# Mutations in a minibinder against a FAS1 domain-containing protein

The target is a FAS1 domain-containing protein from Chlamydiia.

Target sequence: MPYTLILLFIISFISRLNATETTEPQISTNALPSASPHFDSLPKEHPELSTFVLLVNKAELKDLFNGTGPFTVFAPTDEAFKKLGQKKLDELMKPEKRDELSEILLYHVIPGKYLSKSLKSKEASTINGKPITITIEDNAVMINKAKILKTDIVGPNGVIHEIDTVLIP

Starting binder sequence: MSEEEIRELVREFMREREQAKSALDIFRLFMRLMEENNLSEEERERFFERYEEALKEKRRRKRRRRRQ

The predicted pose of the binder on its target:
Amino acid sequence: MPYTLILLFIISFISRLNATETTEPQISTNALPSASPHFDSLPKEHPELSTFVLLVNKAELKDLFNGTGPFTVFAPTDEAFKKLGQKKLDELMKPEKRDELSEILLYHVIPGKYLSKSLKSKEASTINGKPITITIEDNAVMINKAKILKTDIVGPNGVIHEIDTVLIP
Amino acid sequence: MSEEEIRELVREFMREREQAKSALDIFRLFMRLMEENNLSEEERERFFERYEEALKEKRRRKRRRRRQ
């Protein structure tokens, strides 16, 4: 078997894999240790946050997750977005509503890293600029009228807590 | 950065924040401030703590004025 045929086969195979696999995700070419490895994994590891992740992308707010924090994010679940309603959700996805979407999403974010054990009943300032009220009850932690469902999803840029209702400023 | 330098940065941020027209403007101001000052993670946490204090004091003064 000639060596040249084997070598050409290997090079051709590698080229096909590269052309197929790297075309779509090739935004930043190098060295990506990336800007948002935790954010990119959220839909896989926490599929209940898929709508939240989509909306963050629509609003171009991925920098919440790129390690510039720390921030604490109260992320509504997909069930929380169902309560908001499909009509409202579809409106928020329109390009002309991007500013309104950003106002809403940034109302879910407070500066600083607050693990569940550090949450206390108080008023907290959001990135939006308007306050939220954190209330510790006997068997629940409330953010305004939303109930925390899951806590302490820790990443490089802070903490995510899941909530059962979308917070509206 | 010393505590006094952090407090001065917070005061400057609060002045610029008064001019912000949207939540996105406030978010971009945070991001620019963190980048331009090369704050460490600890310095960012100290900044956020002082910022929250400043916001609470501003809200407390505003509530008093409305009641008078």
């Amino acid at each position: 078997m000639p060596y040249t045929l084997i070598l050409l086969f290997i090079i051709s195979f590698i080229s096909r894999l590269n052309a197929t696999e790297t075309t779509e995700p090739q935004i930043s070419t190098n060295a990506l240790p990336s800007a948002s490895p935790h954010f990119d994994s959220l839909p896989k590891e926490h599929p209940e946050l898929s709508t939240f992740v989509l909306l963050v992308n629509k609003a171009e707010l991925k920098d919440l997750f790129n390690g510039t924090g720390p921030f604490t994010v109260f992320a509504p679940t997909d069930e929380a977005f169902k309560k908001l309603g499909q009509k409202k959700l579809d409106e928020l996805m329109k390009p002309e509503k991007r500013d309104e979407l950003s106002e809403i999403l940034l109302y879910h974010v407070i500066p600083g890293k607050y693990l569940s054990k550090s949450l206390k009943s108080k008023e907290a300032s959001t990135i939006n600029g308007k306050p939220i009220t954190i209330t510790i009850e006997d068997n629940a932690v409330m953010i305004n009228k939303a109930k925390i469902l899951k806590t302490d999803i820790v990443g490089p840029n802070g903490v995510i807590h899941e909530i059962d209702t979308v917070l509206i400023p | 950065m010393s505590e006094e330098e952090i407090r001065e940065l917070v005061r400057e941020f609060m002045r610029e924040r008064e001019q912000a027209k949207s939540a996105l403007d406030i978010f971009r101001l945070f991001m620019r401030l963190m980048e331009e000052n090369n704050l460490s993670e600890e310095e960012r946490e100290r900044f956020f703590e002082r910022y929250e204090e400043a916001l609470k004091e501003k809200r407390r003064r505003k509530r008093r004025r409305r009641r008078q």

All structures and binding effects described here are computed rather than measured.

## Met31 to Phe

Mutating the binder's Met31 to Phe lowers predicted affinity. In helix 2, methionine rests against target loop residue Thr68, and the ring keeps this contact while also reaching Gly67. The contacts do not explain the decline, and the starting design remains the current lead.

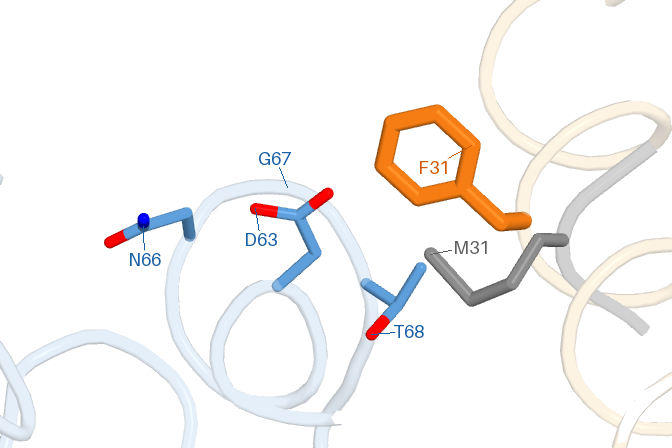
Met31 to Phe near target Gly67 and Thr68, with the old side chain gray, the new one orange and target residues blue. Each close-up shows one of several predicted models, with close polar atoms joined by dashes; the text follows the consensus of the predictions, so the two can differ.

## Glu41 to Asn, Glu52 to Asp and Arg59 to Phe

This helix 3 variant is seemingly a weaker binder in the model. Position 41 makes no lasting contact either way. The shorter Asp52 still hydrogen-bonds to target Ser125 but no longer packs against it. Phe59 gives up arginine's salt bridge to target Glu123 and hydrogen bond to Ser125, a plausible cost, although the mutations cannot be separated.

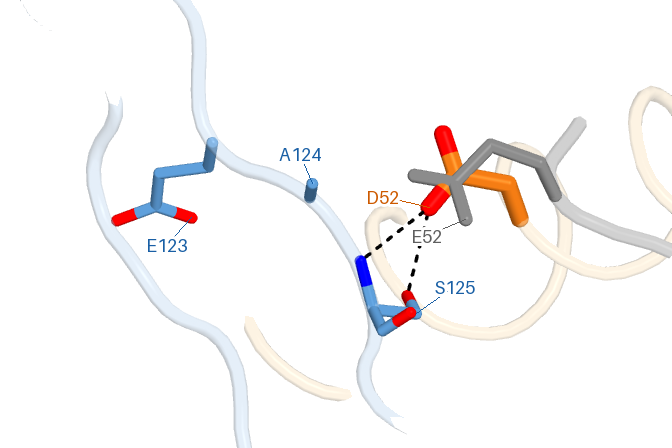
Glu52 to Asp beside target Glu123, Ala124 and Ser125.

## Glu52 to Tyr

The predicted effect of Glu52 to Tyr is neutral. Tyrosine trades the hydrogen bonds to target Ser125 for one to the Pro111 backbone, and lies against Tyr114 and Ser125. The exchange appears to balance, and the current lead stays.

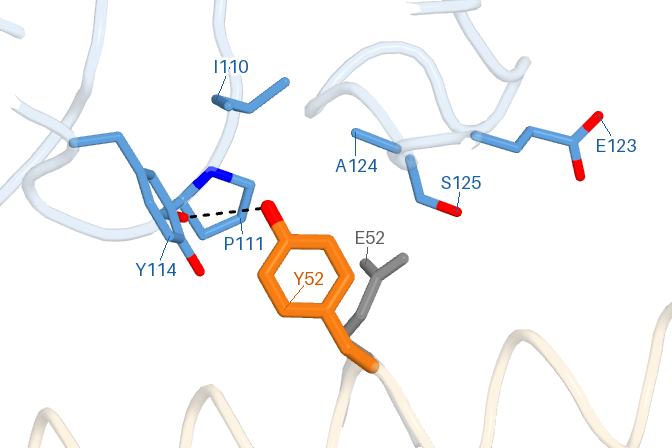
Glu52 to Tyr among target Pro111, Tyr114 and Ser125.

## Glu45 to Asp and Arg59 to Met

This form is predicted to perform worse than the current lead. Asp45 only grazes target Pro70, where glutamate had no stable contact. Met59 is long but uncharged, and retains none of arginine's interactions with the target's strand residues Glu123, Ser125 and Pro131, making it the likelier cause.

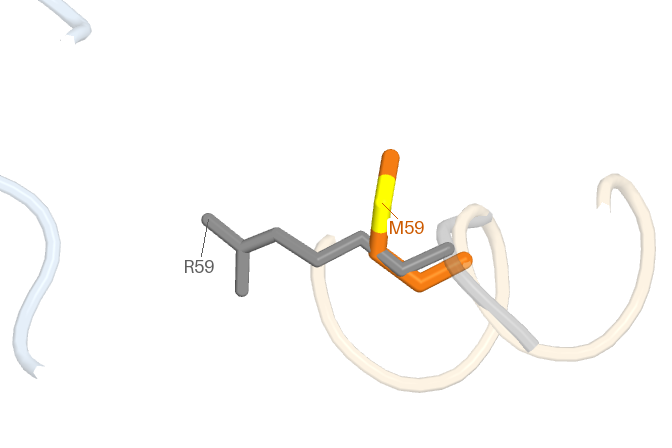
Arg59 to Met, with the old binder laid onto the new pose and no target residue close enough to draw.

## Arg17 to Asn

Once Arg17 to Asn is in helix 1, affinity is expected to be lower. Arginine only brushes target Gly129, and asparagine makes no lasting contact. The binder shifts, however, and its Ala23 leaves target Leu106, suggesting that a peripheral residue can help set the pose.

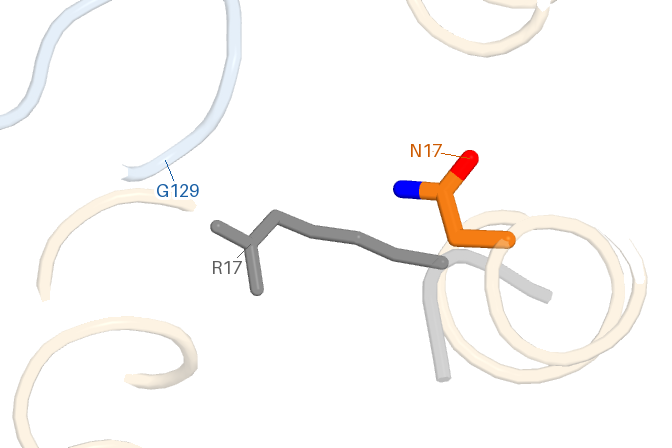
Arg17 to Asn near target Gly129.

## Glu52 to Arg and Arg59 to Pro

Per the model, this pair probably lowers affinity. Arg52 loses the hydrogen bonds to target Ser125 and merely skims Pro111 and Tyr114. Pro59 abandons the bridge to target Glu123 and, lacking a backbone amide hydrogen, may also disturb helix 3.

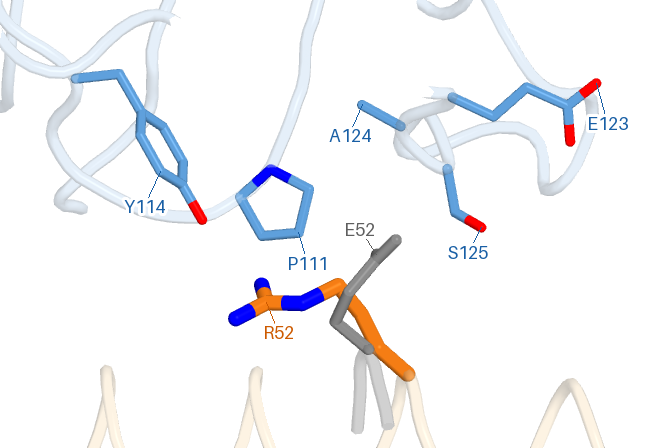
Glu52 to Arg near target Pro111, Tyr114 and Ser125.

## Phe27 to Trp

Phe27 to Trp leaves predicted affinity about unchanged. From helix 2, phenylalanine covers a largely hydrophobic target patch of Leu61, Asp63, Leu64, Phe71, Leu106 and Ile127. The larger ring keeps only Asp63, Leu64 and Ile127, so an exact fit seems unnecessary. The current lead stays.

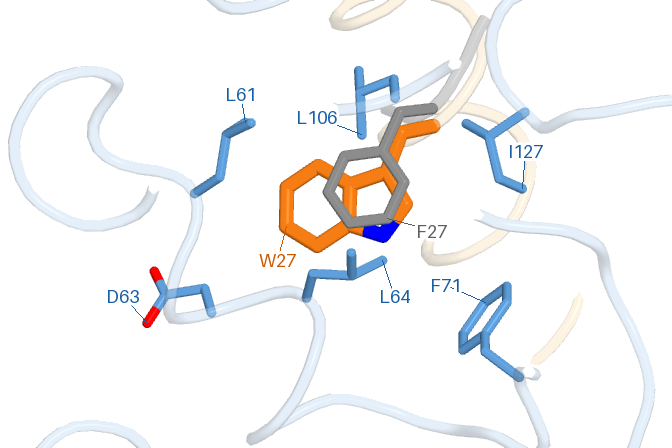
Phe27 to Trp with target Leu61, Asp63, Leu64, Phe71, Leu106 and Ile127.

## Ala23 to His and Arg63 to Glu

Modelled with the target, this variant is seemingly no different as a binder, and it is not kept. In helix 2, Ala23 packs against target Glu103, Leu106 and Asn128, with a backbone hydrogen bond to Glu103; histidine bonds to Asp99 instead. Glu63, in helix 3, forfeits the salt bridge to target Glu123, but binder Arg28 gains one to target Glu60. Gains and losses may cancel.

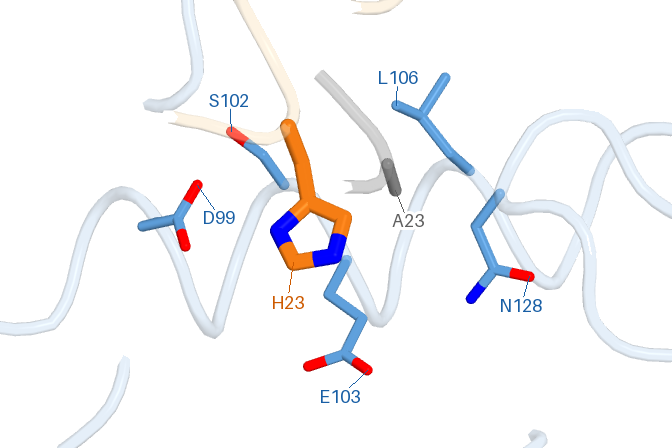
Ala23 to His near target Asp99, Ser102 and Glu103.

## Phe27 to Tyr

Judged against the current lead, Phe27 to Tyr is neutral in the model and is not adopted. Tyrosine keeps target Leu61, Leu64 and Leu106 but loses Asp63, Phe71 and Ile127. The patch appears to tolerate different rings without preferring one.

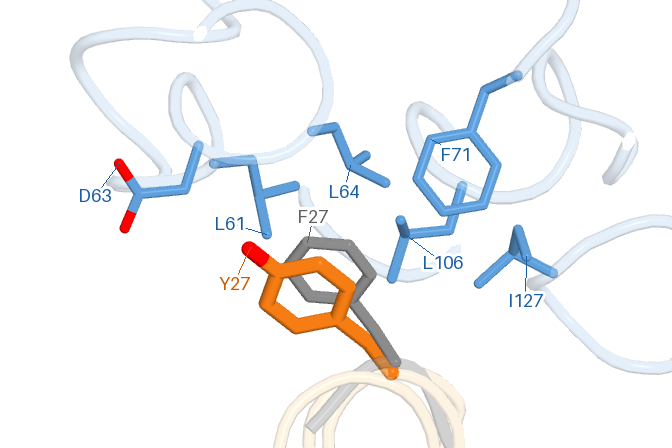
Phe27 to Tyr with target Leu61, Leu64, Leu106 and Ile127.

## Glu52 to Gln

The Glu52 to Gln form is predicted to outperform the current lead, and replaces it. Glutamine keeps the packing on target Ser125 and the hydrogen bond to its backbone, though not the bond to its side chain. Binder Leu55 now also meets Ser125. Removing a charge near target Glu123 may help, but the neutral tyrosine result shows that this alone is insufficient.

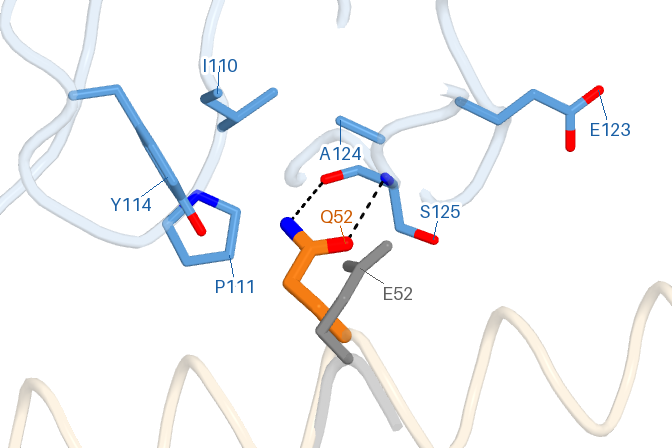
Glu52 to Gln near target Glu123, Ala124 and Ser125.

## Ala23 to Met and Arg44 to Ala

With both mutations present, affinity is expected to be much lower. Met23 keeps alanine's packing partners but loses the backbone hydrogen bond to target Glu103, while Ala44 cannot make arginine's bond from helix 3 to the target's Gly69 backbone. The pose shifts, and binder Phe27 and Phe48 part from target Ile127 and Pro70, respectively. Either lost bond may have helped hold the binder in register.

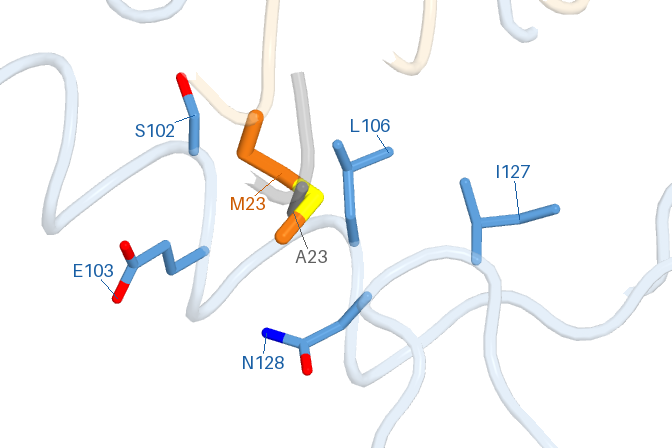
Ala23 to Met beside target Glu103, Leu106 and Asn128.

## Ala23 to Gly and Leu24 to Arg

Per the model, this pair probably boosts affinity, and it enters the current lead. Gly23 sheds alanine's packing but keeps the backbone bond to target Glu103. Whereas Leu24 hardly reached target Leu61 and Leu106, Arg24 hydrogen-bonds to the Ala59 backbone, Ser102 and, through its own backbone, Glu103. These bonds may outweigh the like charge of nearby target Arg98, although neither mutation is tested alone.

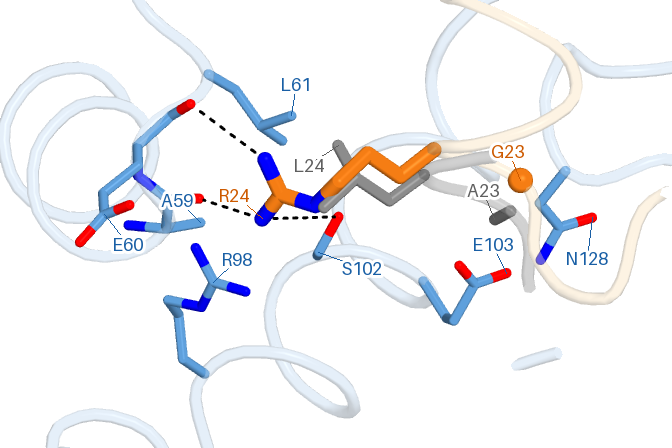
Ala23 to Gly and Leu24 to Arg among target Ala59, Arg98, Ser102 and Glu103.

## Arg24 to Trp and Phe27 to Ile

These mutations sharply lower predicted affinity. The model cannot place the variant reliably, so its contacts are unknown. Previously, Phe27 lay against target Leu64 and Arg24 bonded to Ala59, Ser102 and Glu103. A bulky indole may suit that polar site poorly, but this remains conjecture.

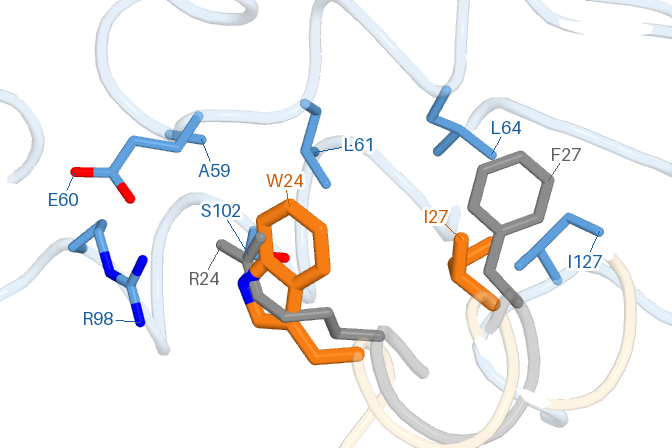
Arg24 to Trp and Phe27 to Ile, laid onto the earlier design's pose near target Ala59, Leu64 and Ser102.

## Glu45 to Gln

The modelled Glu45 to Gln variant is seemingly a stronger binder and becomes the current lead. Glutamate touched only target Pro70; glutamine also packs against loop residues Gly112 and Lys113 and hydrogen-bonds to the Lys113 backbone. Its amide can donate a hydrogen bond, unlike a carboxylate, which may explain the gain. Binder Phe30 also picks up target Pro111.

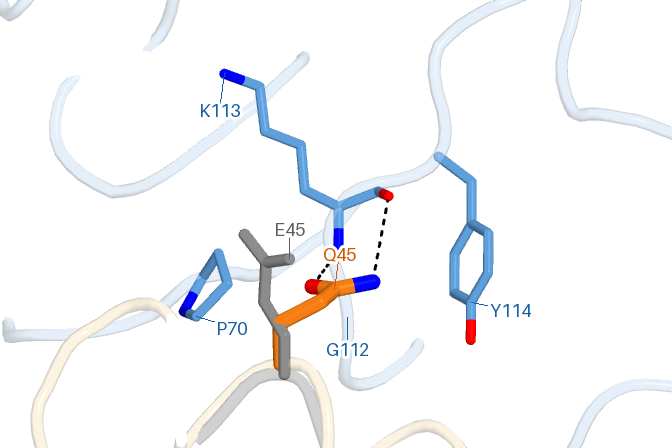
Glu45 to Gln beside target Pro70, Gly112 and Lys113.

## Gln45 to Leu, Glu49 to Lys and Tyr51 to Trp

The predicted effect of these helix 3 mutations is a large reduction in binding. Leu45 retains only target Pro70, losing the bond to Lys113. Lys49 drops a marginal contact with target Tyr114, while Trp51 adds Ile127 to tyrosine's contact with Pro111. Binder Arg24 also loses its bond to target Ser102. The result fits a need for an amide at 45, without isolating it.

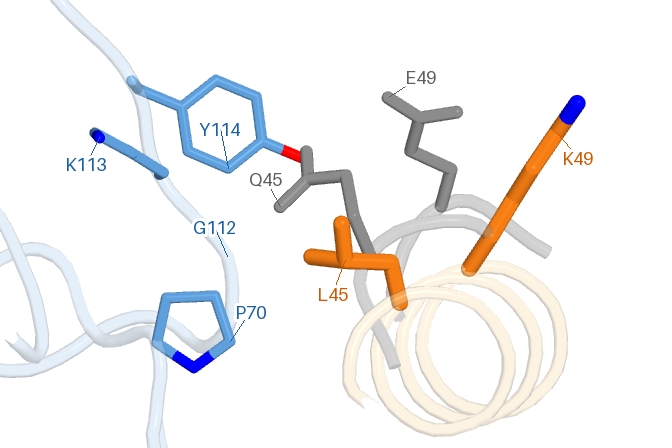
Gln45 to Leu and Glu49 to Lys near target Pro70, Lys113 and Tyr114.

## Arg24 to Ala, Phe27 to Leu and Arg44 to Gln

This form is computed to perform worse than the current lead. Leu27 extends the packing from target Leu64 to Phe71 and Ile127. However, Ala24 loses arginine's hydrogen bonds to target Ala59, Glu60 and Ser102, and Gln44 rests on Pro70 instead of bonding to Gly69. The added packing apparently cannot offset the lost polar contacts.

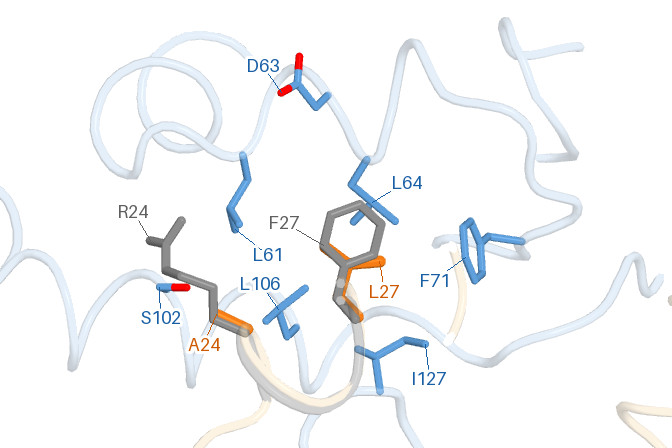
Arg24 to Ala and Phe27 to Leu near target Leu64, Phe71, Ser102 and Ile127.

## Gln52 to His

With Gln52 to His in the sequence, affinity is expected to be about unchanged. Histidine still packs on target Ser125, adds Pro111, and moves its hydrogen bond from the Ser125 backbone to that of Pro111. The exchange seems even, and the current lead keeps glutamine.

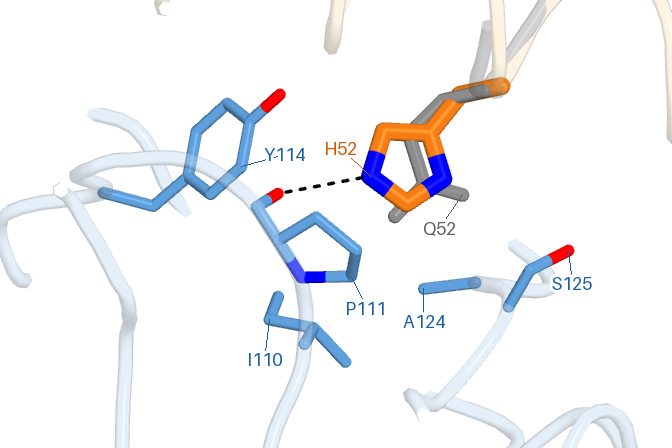
Gln52 to His near target Pro111 and Ser125.

## Phe27 to Ile, Met31 to Gln and Met34 to Phe

Per the model, these helix 2 mutations probably boost affinity, and they are carried forward together. Ile27 reaches target Leu64, Leu106 and Ile127, where phenylalanine now held only Leu64. Position 31 moves from target Phe71 to Thr68, and position 34 goes from grazing Gly69 to packing on Thr68. Binder Ile26 and Phe30 gain target Ile127 and Phe71, respectively. Better packing along the helix may be responsible, and the tolerance of Ile27 here points to Trp24 as the earlier difficulty.

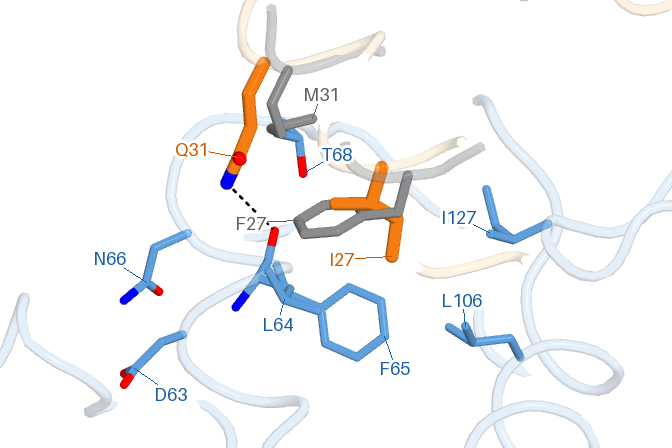
Phe27 to Ile and Met31 to Gln with target Leu64, Thr68, Leu106 and Ile127.

## Phe30 to His, Glu41 to Lys and Leu55 to Phe

This combination lowers predicted affinity. The more polar His30 only skims target Phe71, Pro111 and Ile127, which phenylalanine packed against. Lys41 leaves target Pro70 to bond with the Pro156 backbone, and Phe55 spreads from Ser125 to Ala124 and Pro131. Binder Arg44 and Arg59 lose their bonds to target Gly69 and Ser125, respectively. Weakened hydrophobic packing is a plausible cause, though not an isolated one.

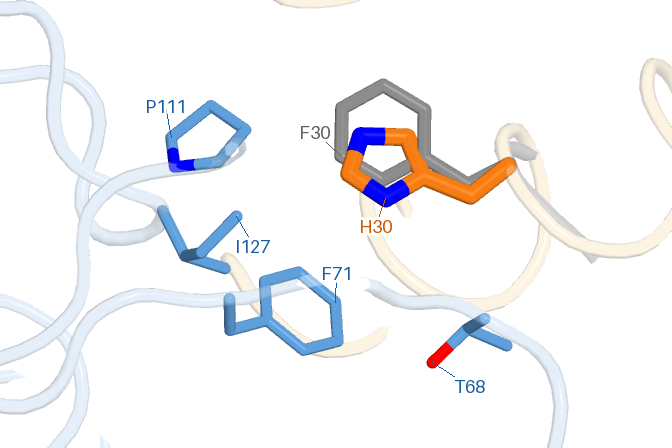
Phe30 to His among target Thr68, Phe71, Pro111 and Ile127.

## The resulting design

The best design carries Ala23 to Gly, Leu24 to Arg, Phe27 to Ile, Met31 to Gln, Met34 to Phe, Glu45 to Gln and Glu52 to Gln. It is predicted to bind far better than the starting design, with a confidently modelled interface.

Final binder sequence: MSEEEIRELVREFMREREQAKSGRDIIRLFQRLFEENNLSEEERQRFFERYQEALKEKRRRKRRRRRQ

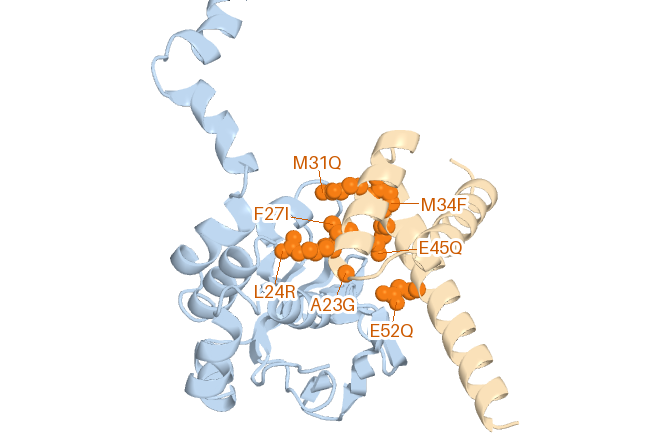
The final complex, with the target pale blue, the binder pale orange and side chains that differ from the start as orange spheres.

## What this target wants from a binder

The predictions favor a hydrophobic center flanked by polar contacts. Binder Ile26, Ile27, Phe30, Phe48 and Tyr51 together cover target Leu64, Phe71, Leu106, Pro111 and Ile127, while Gln31 and Phe34 rest against Thr68. Position 27 accepts several large or branched, mostly nonpolar side chains.

Around this center, the model favors long hydrogen-bond donors. Binder Arg24, paired with Gly23, reaches target Ala59, Glu60 and Ser102; Arg44 bonds to the Gly69 backbone; and Arg59 bridges to Glu123. The clearest evidence, from single mutations, favors glutamine over glutamate at binder positions 45 and 52, facing the target's Lys113 and Ser125 backbones. Histidine does about as well as glutamine at 52.

The predictions argue against phenylalanine at binder position 31 and asparagine at 17. Less certainly, since these mutations come only in combinations, they discourage replacing Arg24, Arg44 or Arg59, and placing leucine at 45 or histidine at 30.